A nanobody against an RNA-directed DNA polymerase

The surface this binder covers is a largely helical patch near the C-terminal end of the target sequence, where aspartates and glutamates lie among hydrophobic side chains and arginines. The target is an RNA-directed DNA polymerase from a flowering plant of the Pentapetalae, possibly just one domain of it. The binder is a nanobody of 121 residues.

Target sequence: MCTIRQLIVKLANKSRRSFQYVDKEELIIAHMDGGVDVFIKPPQGWPLSMSALKLVSLRSSDQNAKGISLSLLSKVEEAADSLDVDIRKSITDFVDGIEEILLEKMRADLH

Starting nanobody: QVQLVESGGGLVQAGGSLRLSCAASGRISSPRAMGWFRQAPGKEREFVAVVYYYTGNTDYAHSVKGRFTISRDNAKNTVYLQMNSLKPEDTAVYYCAVGTRPSRPDEFDYWGQGTQVTVSS

Folding the sequences together gives this model.
């Protein structure tokens, strides 16, 4: 039986992404390219319950996240709830899906 | 070792329809985008359509908008191109492609061998 912290350590060793778990707040933080951090709340019983993960917020780590405004992050947060449930059950798929939404919205700003 | 295999090509009269299919022979790690390209004799290969893996959003070349529809099955192993109102200008070898790069999903890493589509007048 793995704790959430143990799962996050295993993910960090297998993934190109950096993950951390904040015990006190019970949050998973994934660090995306471009200086955007993804704050995720695992639902009660995850991962054994197979419940969908919830996006808490997207935060820019600083102003060098070029082309990424608070307005853009809010639009990505809203769209994340539209990802398929199966995608939202996997932390890596969920973060990859959120990344895809961000990149699509950034490309749309160039039109 | 993974190969993309197109099917559904052939000869069709102008105004007709064809449906192309693309299946992978094995598992592709971290697919991000699935698309169709085409190449007519003496021309460069050109983009036709793409569907993005996680969102399901699609995009099309201007020349095919409203006539072609890209889709993917729920098992996410097969991508399709429904081609309606075909014109002789659509005659080409059609290639399936898959992109796997996280930051560059539309830079495709896997390519099929192509299937011929011929539209007669």
């Amino acid at each position: 039986m793995c704790t959430i912290r143990q799962l996050i350590v295993k993910l960090a060793n297998k993934s190109r992404r950096s993950f951390q778990y904040v015990d006190k707040e019970e949050l998973i933080i994934a660090h995306m390219d471009g200086g955007v951090d993804v704050f995720i709340k695992p639902p009660q019983g995850w991962p054994l319950s197979m419940s969908a993960l919830k996006l808490v917020s997207l935060r820019s780590s600083d102003q060098n996240a070029k082309g990424i405004s608070l307005s853009l992050l809010s639009k990505v947060e809203e769209a994340a709830d539209s990802l398929d449930v199966d995608i939202r059950k996997s932390i890596t798929d969920f973060v990859d899906g959120i990344e895809e939404i961000l990149l699509e919205k950034m490309r749309a700003d160039l039109h | 070792q993974v190969q993309l295999v197109e099917s559904g090509g052939g000869l069709v009269q102008a105004g007709g329809s064809l449906r192309l299919s693309c299946a992978a022979s094995g598992r592709i790690s971290s697919p991000r985008a699935m698309g169709w390209f085409r190449q007519a004799p003496g021309k460069e290969r050109e983009f036709v359509a793409v569907v993005y893996y996680y969102t399901g959003n699609t995009d099309y070349a201007h020349s095919v908008k409203g006539r072609f529809t890209i889709s993917r099955d729920n098992a996410k192993n097969t991508v399709y191109l429904q081609m309606n109102s075909l014109k002789p200008e659509d005659t080409a070898v059609y290639y399936c492609a898959v992109g796997t790069r996280p930051s560059r999903p539309d830079e495709f890493d896997y390519w099929g061998q192509g299937t011929q589509v011929t539209v007669s007048s």

All structures and outcomes here are computed rather than measured, and real binding may differ. Residues are numbered sequentially along each chain, without an antibody numbering scheme. Every mutation is in the binder, and each variant is made from and compared with the reference, the best design so far. The first reference is the starting nanobody, which has no reliable modelled position on the target.

If tyrosine 53 in CDR2 is changed to arginine, the predicted verdict for binding is improvement. The binder now settles onto the target, with a backbone hydrogen bond linking position 53 to the target's Glu100. A positive side chain plausibly suits this acidic neighbourhood, although a backbone bond does not itself show why arginine helps. This variant becomes the reference.

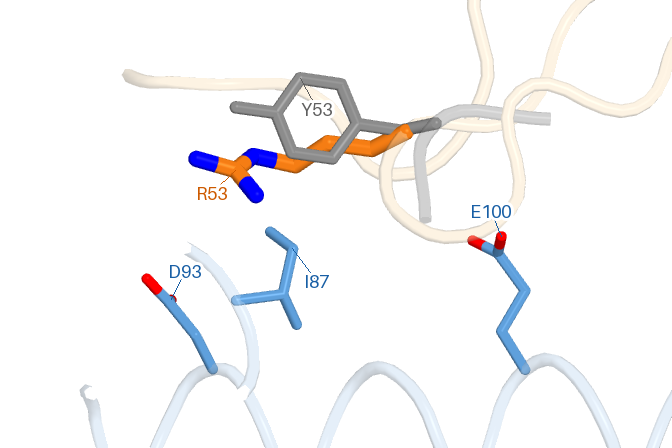
Tyrosine 53 to arginine, with the old side chain in gray, the new one in orange, and the target's Ile87, Asp93 and Glu100 in blue. In every panel, a dashed line is a polar contact in that particular model; the text goes by what most predictions agree on, which may be fewer bonds.

The next variant combines tyrosine 52 to lysine in CDR2 with phenylalanine 108 to tyrosine in CDR3, and its predicted binding is stronger than that of the reference. Lys52 rests against the target's Glu100, as the tyrosine did, and adds a salt bridge to the target's Glu104. Position 108 makes no lasting contact with either side chain. Elsewhere, the binder's Arg53 trades its backbone bond for a salt bridge to the target's Asp93, and the binder's Asp106 pairs with the target's Arg107. Better charge matching is a likely explanation, but the two mutations cannot be credited separately. Both are carried forward.

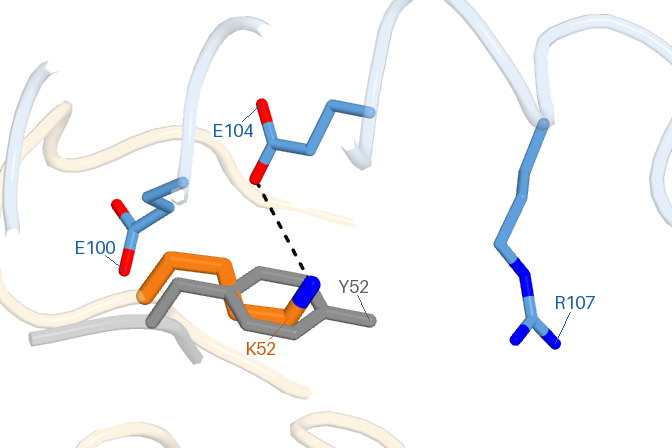
Tyrosine 52 to lysine, with the target's Glu100, Glu104 and Arg107.

Changing proline 102 in CDR3 to lysine lowers the predicted affinity. The proline lies against the target's Arg16, whereas the lysine finds no steady partner. The binder's Arg32 also loses its packing and salt bridge with the target's Asp96, and the binder's Pro105 leaves the target's Leu103. Proline restricts the backbone, so these wider losses may reflect a change in loop shape. The reference stays.

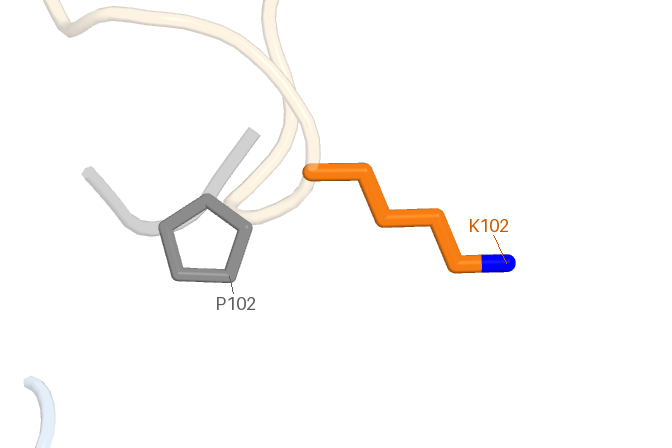
Proline 102 to lysine, with the old binder laid onto the new pose and no target residue near enough to draw.

A variant with tyrosine 54 to phenylalanine and threonine 55 to isoleucine, both in CDR2, is predicted to bind far worse than the reference. In the reference, Tyr54 lies across the target's Ile87, Asp93, Asp96, Gly97 and Glu100, hydrogen bonding to both aspartates and, through backbone, to Glu100. Thr55 touches and hydrogen bonds to that same glutamate. The variant has no dependable placement at all. Each mutation removes a hydroxyl group, a good partner for a carboxylate, which may explain the result, though their shares are unknown. Neither is kept.

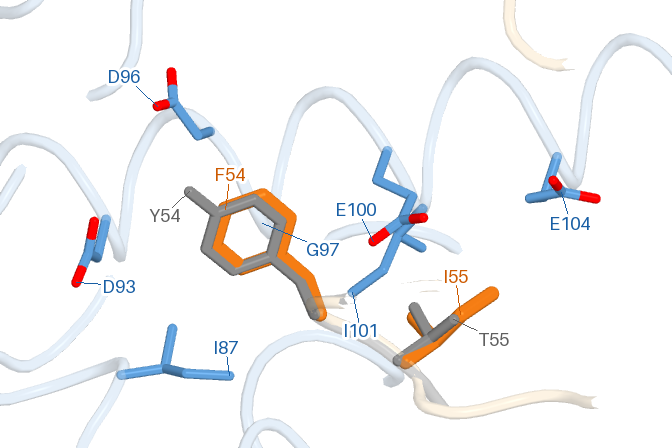
Tyrosine 54 to phenylalanine and threonine 55 to isoleucine, with target residues including Asp93, Asp96, Glu100 and Glu104.

If arginine 32 in CDR1 becomes glycine and tyrosine 54 becomes glutamine, the expected result is a severe impairment. Again the binder cannot be placed with confidence. In the reference, Arg32 forms salt bridges with the target's Asp96 and Glu99, despite sitting near the like charges of the target's Arg16 and Arg17. Glycine has no side chain to do this, and glutamine, though polar, lacks the broad ring of Tyr54. Either loss could be responsible, and both mutations are dropped.

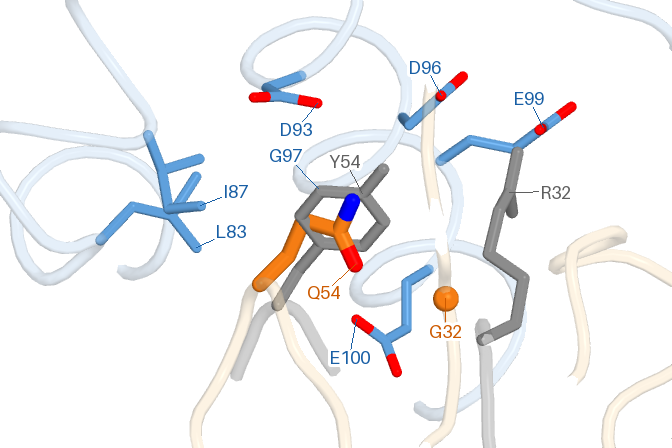
Tyrosine 54 to glutamine and arginine 32 to glycine, with target residues including Asp93, Asp96, Glu99 and Glu100.

For the variant with lysine 52 to arginine and, in CDR3, proline 105 to asparagine, modelled binding is stronger than that of the reference. Arg52 lies against the target's Glu104 without the lysine's salt bridge, and comes close to the target's positively charged Arg107. Asn105 only grazes that arginine, where the proline rested on the target's Leu103, and the binder's Arg53 loses its salt bridge. The gains lie elsewhere: the binder's Thr55 packs against Glu104, its Pro102 against the target's Glu99, and its Ser103 makes a backbone hydrogen bond with Arg107. The pair may help by letting both loops settle differently. This variant is the new reference.

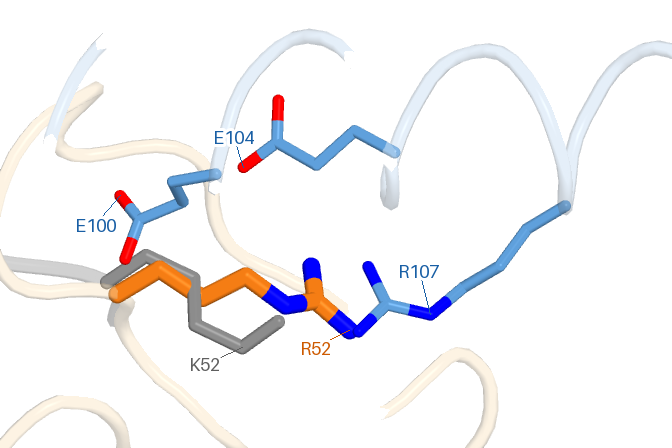
Lysine 52 to arginine, with the target's Glu100, Glu104 and Arg107.

Together, arginine 32 to lysine and proline 102 to alanine reduce the computed affinity. Lys32 keeps the salt bridge to the target's Asp96, but no longer packs against it or pairs with the target's Glu99. Ala102 touches Glu99 as the proline does. Arginine's broad guanidinium group may span two carboxylates better than lysine's amine, though a more flexible CDR3 could also contribute. The reference is unchanged.

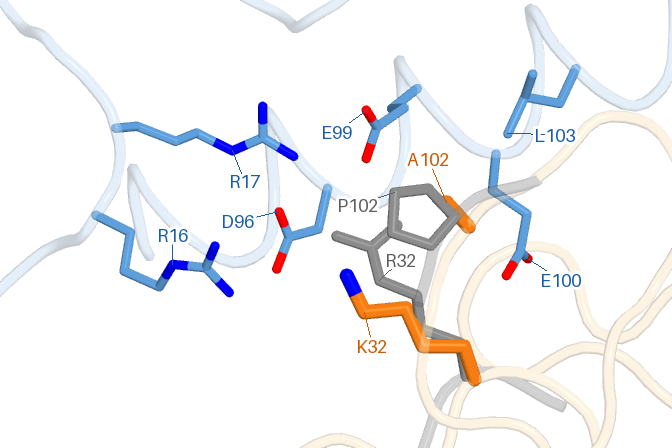
Arginine 32 to lysine and proline 102 to alanine, with target residues including Arg17, Asp96 and Glu99.

Set against the reference, the variant with arginine 53 to asparagine and serine 103 to leucine has far worse predicted binding. No reliable pose remains. In the reference, Arg53 only brushes the target's Asp93 and Glu100, while Ser103 has its backbone bond with the target's Arg107. Losing a positive charge near acidic residues, or disturbing CDR3 with a bulky leucine, might each do harm. Both mutations are discarded.

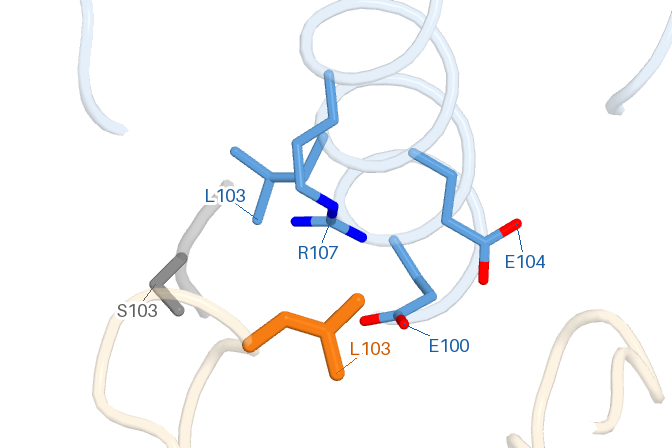
Serine 103 to leucine, with the target's Glu100, Leu103, Glu104 and Arg107.

If arginine 52 returns to tyrosine and proline 102 becomes asparagine, the prediction is a large impairment. Position 52 shifts from the target's Glu104 to its Glu100. Asn102 hydrogen bonds to the target's Arg16 instead of resting on its Glu99, and the binder's Arg32 lets go of the target's Asp96. That loss also accompanied lysine at 102, which hints that the proline helps position Arg32, although the tyrosine may share the blame. The reference stands.

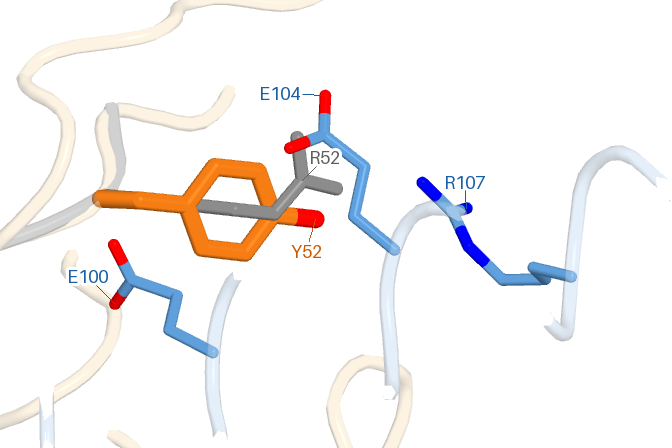
Arginine 52 to tyrosine, with the target's Glu100, Glu104 and Arg107.

The variant with threonine 55 to leucine and serine 103 to alanine is expected to bind much more weakly than the reference. Its position on the target is uncertain. Thr55 in the reference hydrogen bonds to the target's Glu100 and Glu104 and fits against these and Ile101. Leucine, like isoleucine earlier, offers no side-chain hydrogen bond to a glutamate. This suggests a need for a small polar residue, but Ser103 and its link to the target's Arg107 are altered too. Neither mutation is retained.

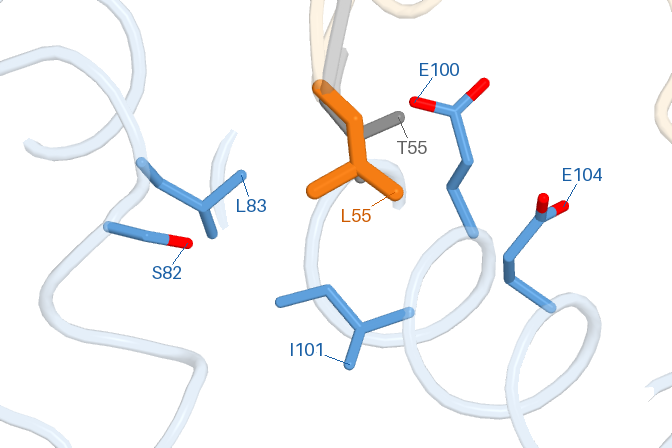
Threonine 55 to leucine, with target residues including Glu100, Ile101 and Glu104.

On its own, asparagine 57 to histidine in CDR2 lowers the modelled affinity. Both residues touch and hydrogen bond to the target's Glu104, so the contacts do not explain the difference. Asn57 stays.

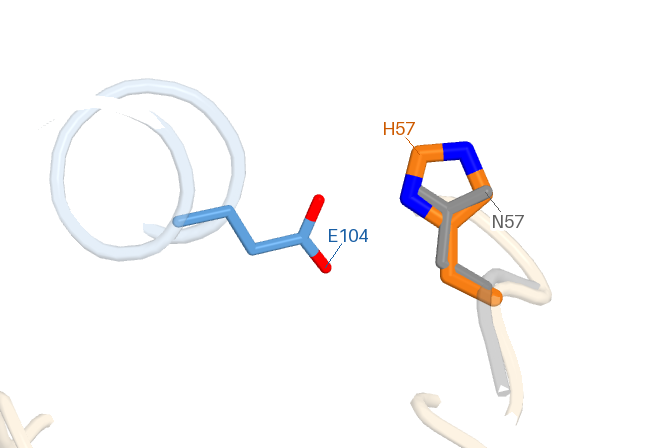
Asparagine 57 to histidine, with the target's Glu104.

The variant with arginine 104 to asparagine in CDR3 is predicted to bind far worse than the reference. The backbone hydrogen bond with the target's Arg107 survives, but packing against the target's Met106 disappears, and the binder's Asn57 no longer packs against the target's Glu104. Arginine's long aliphatic stem probably supplies a contact with methionine that asparagine is too short to make. The arginine is kept.

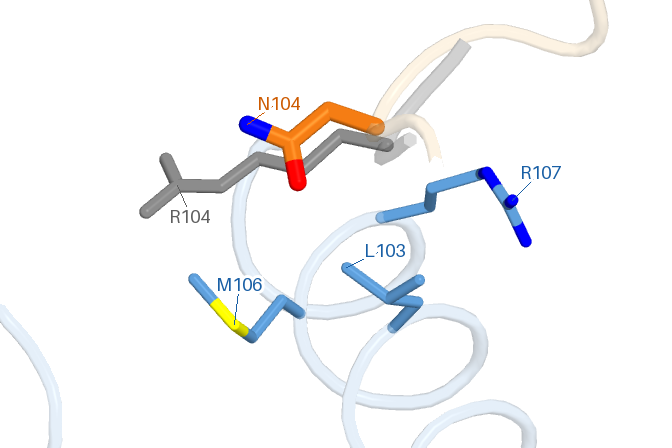
Arginine 104 to asparagine, with the target's Leu103, Met106 and Arg107.

If arginine 52 to tyrosine is paired with serine 103 to glycine, the computed verdict is impairment. Tyr52 moves from the target's Glu104 to its Glu100 and hydrogen bonds to its Arg107, while the binder's Tyr54 gains a hydrogen bond to the target's Asp93. However, Gly103 loses the backbone bond with Arg107 and merely skims the target's Leu103. The binder's Arg104 gives up its backbone bond and its contact with the target's Met106, and Thr55 stops packing against Glu104. Glycine may loosen CDR3, though the two effects cannot be separated. The reference remains.

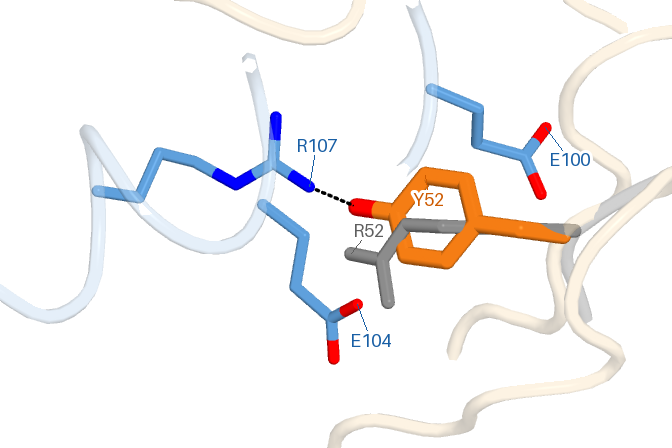
Arginine 52 to tyrosine, shown with the target's Glu100, Glu104 and Arg107.

With isoleucine 28 to threonine in CDR1, predicted binding is stronger than that of the reference. Neither side chain makes steady contact with the target. The one gain is a hydrogen bond from the binder's Tyr54 to the target's Asp93, so the effect appears indirect, and the contacts do not show how it arises. This variant becomes the reference.

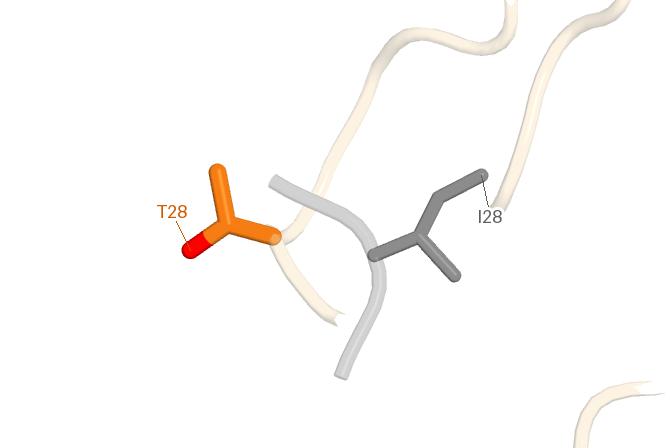
Isoleucine 28 to threonine, with no target residue near enough to draw.

Changing proline 102 to glycine sharply lowers the expected affinity. Contact with the target's Glu99 vanishes, the binder's Ser103 loses its backbone bond with the target's Arg107, and the binder's Arg104 leaves the target's Met106. Arg52 also slips from the target's Glu104 to its Glu100. Together with the lysine, alanine and asparagine variants, this suggests that proline's rigid ring holds CDR3 in a useful shape. The proline stays.

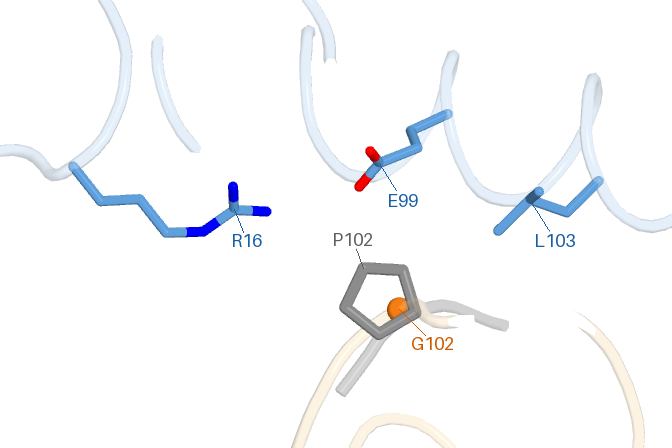
Proline 102 to glycine, with the target's Arg16, Glu99 and Leu103.

Compared with the reference, the variant with tyrosine 54 to methionine has far worse modelled binding. Methionine touches the same five target residues and keeps the backbone bond with Glu100, but loses the hydrogen bonds to the target's Asp93 and Asp96. The binder's Arg52 stops packing against the target's Glu104, and Thr55 against its Ile101. New salt bridges from the binder's Arg32 to Glu100 and Arg53 to Asp93 do not compensate. Taken with the phenylalanine and glutamine variants, this points to a site that prefers a ring and a hydroxyl together. Tyr54 is retained.

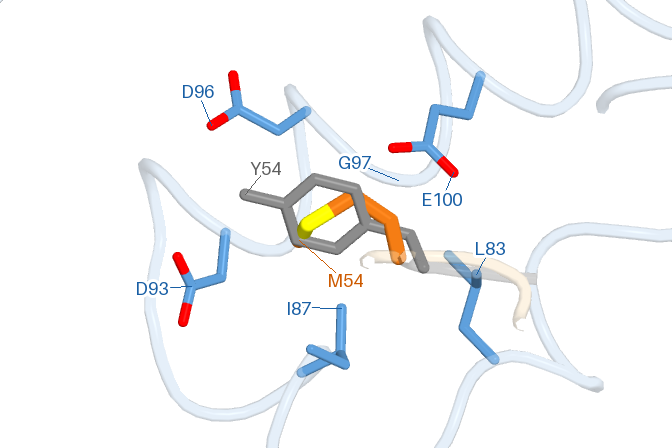
Tyrosine 54 to methionine, with target residues including Ile87, Asp93, Asp96, Gly97 and Glu100.

The best design overall is the one reached with isoleucine 28 to threonine. It also carries arginine at 52 and 53, asparagine at 105 and tyrosine at 108. It is predicted to bind far better than the starting nanobody, with moderate confidence in the modelled interface.

Final nanobody: QVQLVESGGGLVQAGGSLRLSCAASGRTSSPRAMGWFRQAPGKEREFVAVVRRYTGNTDYAHSVKGRFTISRDNAKNTVYLQMNSLKPEDTAVYYCAVGTRPSRNDEYDYWGQGTQVTVSS

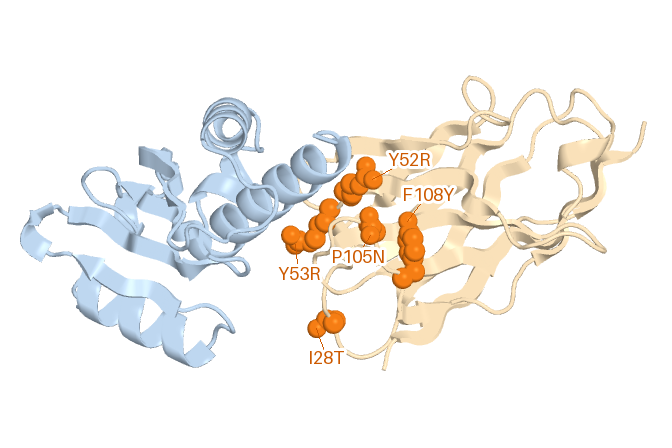
The whole final complex, with the target in pale blue, the binder in pale orange, and side chains that differ from the start as orange spheres.

Against this target, the predictions favor hydrogen bond donors and positive charges facing the acidic helix. In the binder's CDR2, that means tyrosine at 54 for the target's Asp93 and Asp96, a small hydroxyl-bearing residue at 55 for its Glu100 and Glu104, asparagine at 57, and basic residues at 52 and 53. In CDR1, they favor arginine at 32 to span the target's Asp96 and Glu99. In CDR3, they favor proline at 102, serine at 103 and a long arginine at 104 against the target's Met106 and Arg107, with the binder's Asp106 pairing with that arginine. The preferences at 54, 102 and the binder's 104 are the clearest, since single mutations there cause large predicted losses, while those at 32, 52, 55 and 103 rest on paired changes. The predictions argue against stripping hydroxyls from CDR2, shortening the binder's Arg104, or giving up the proline at 102.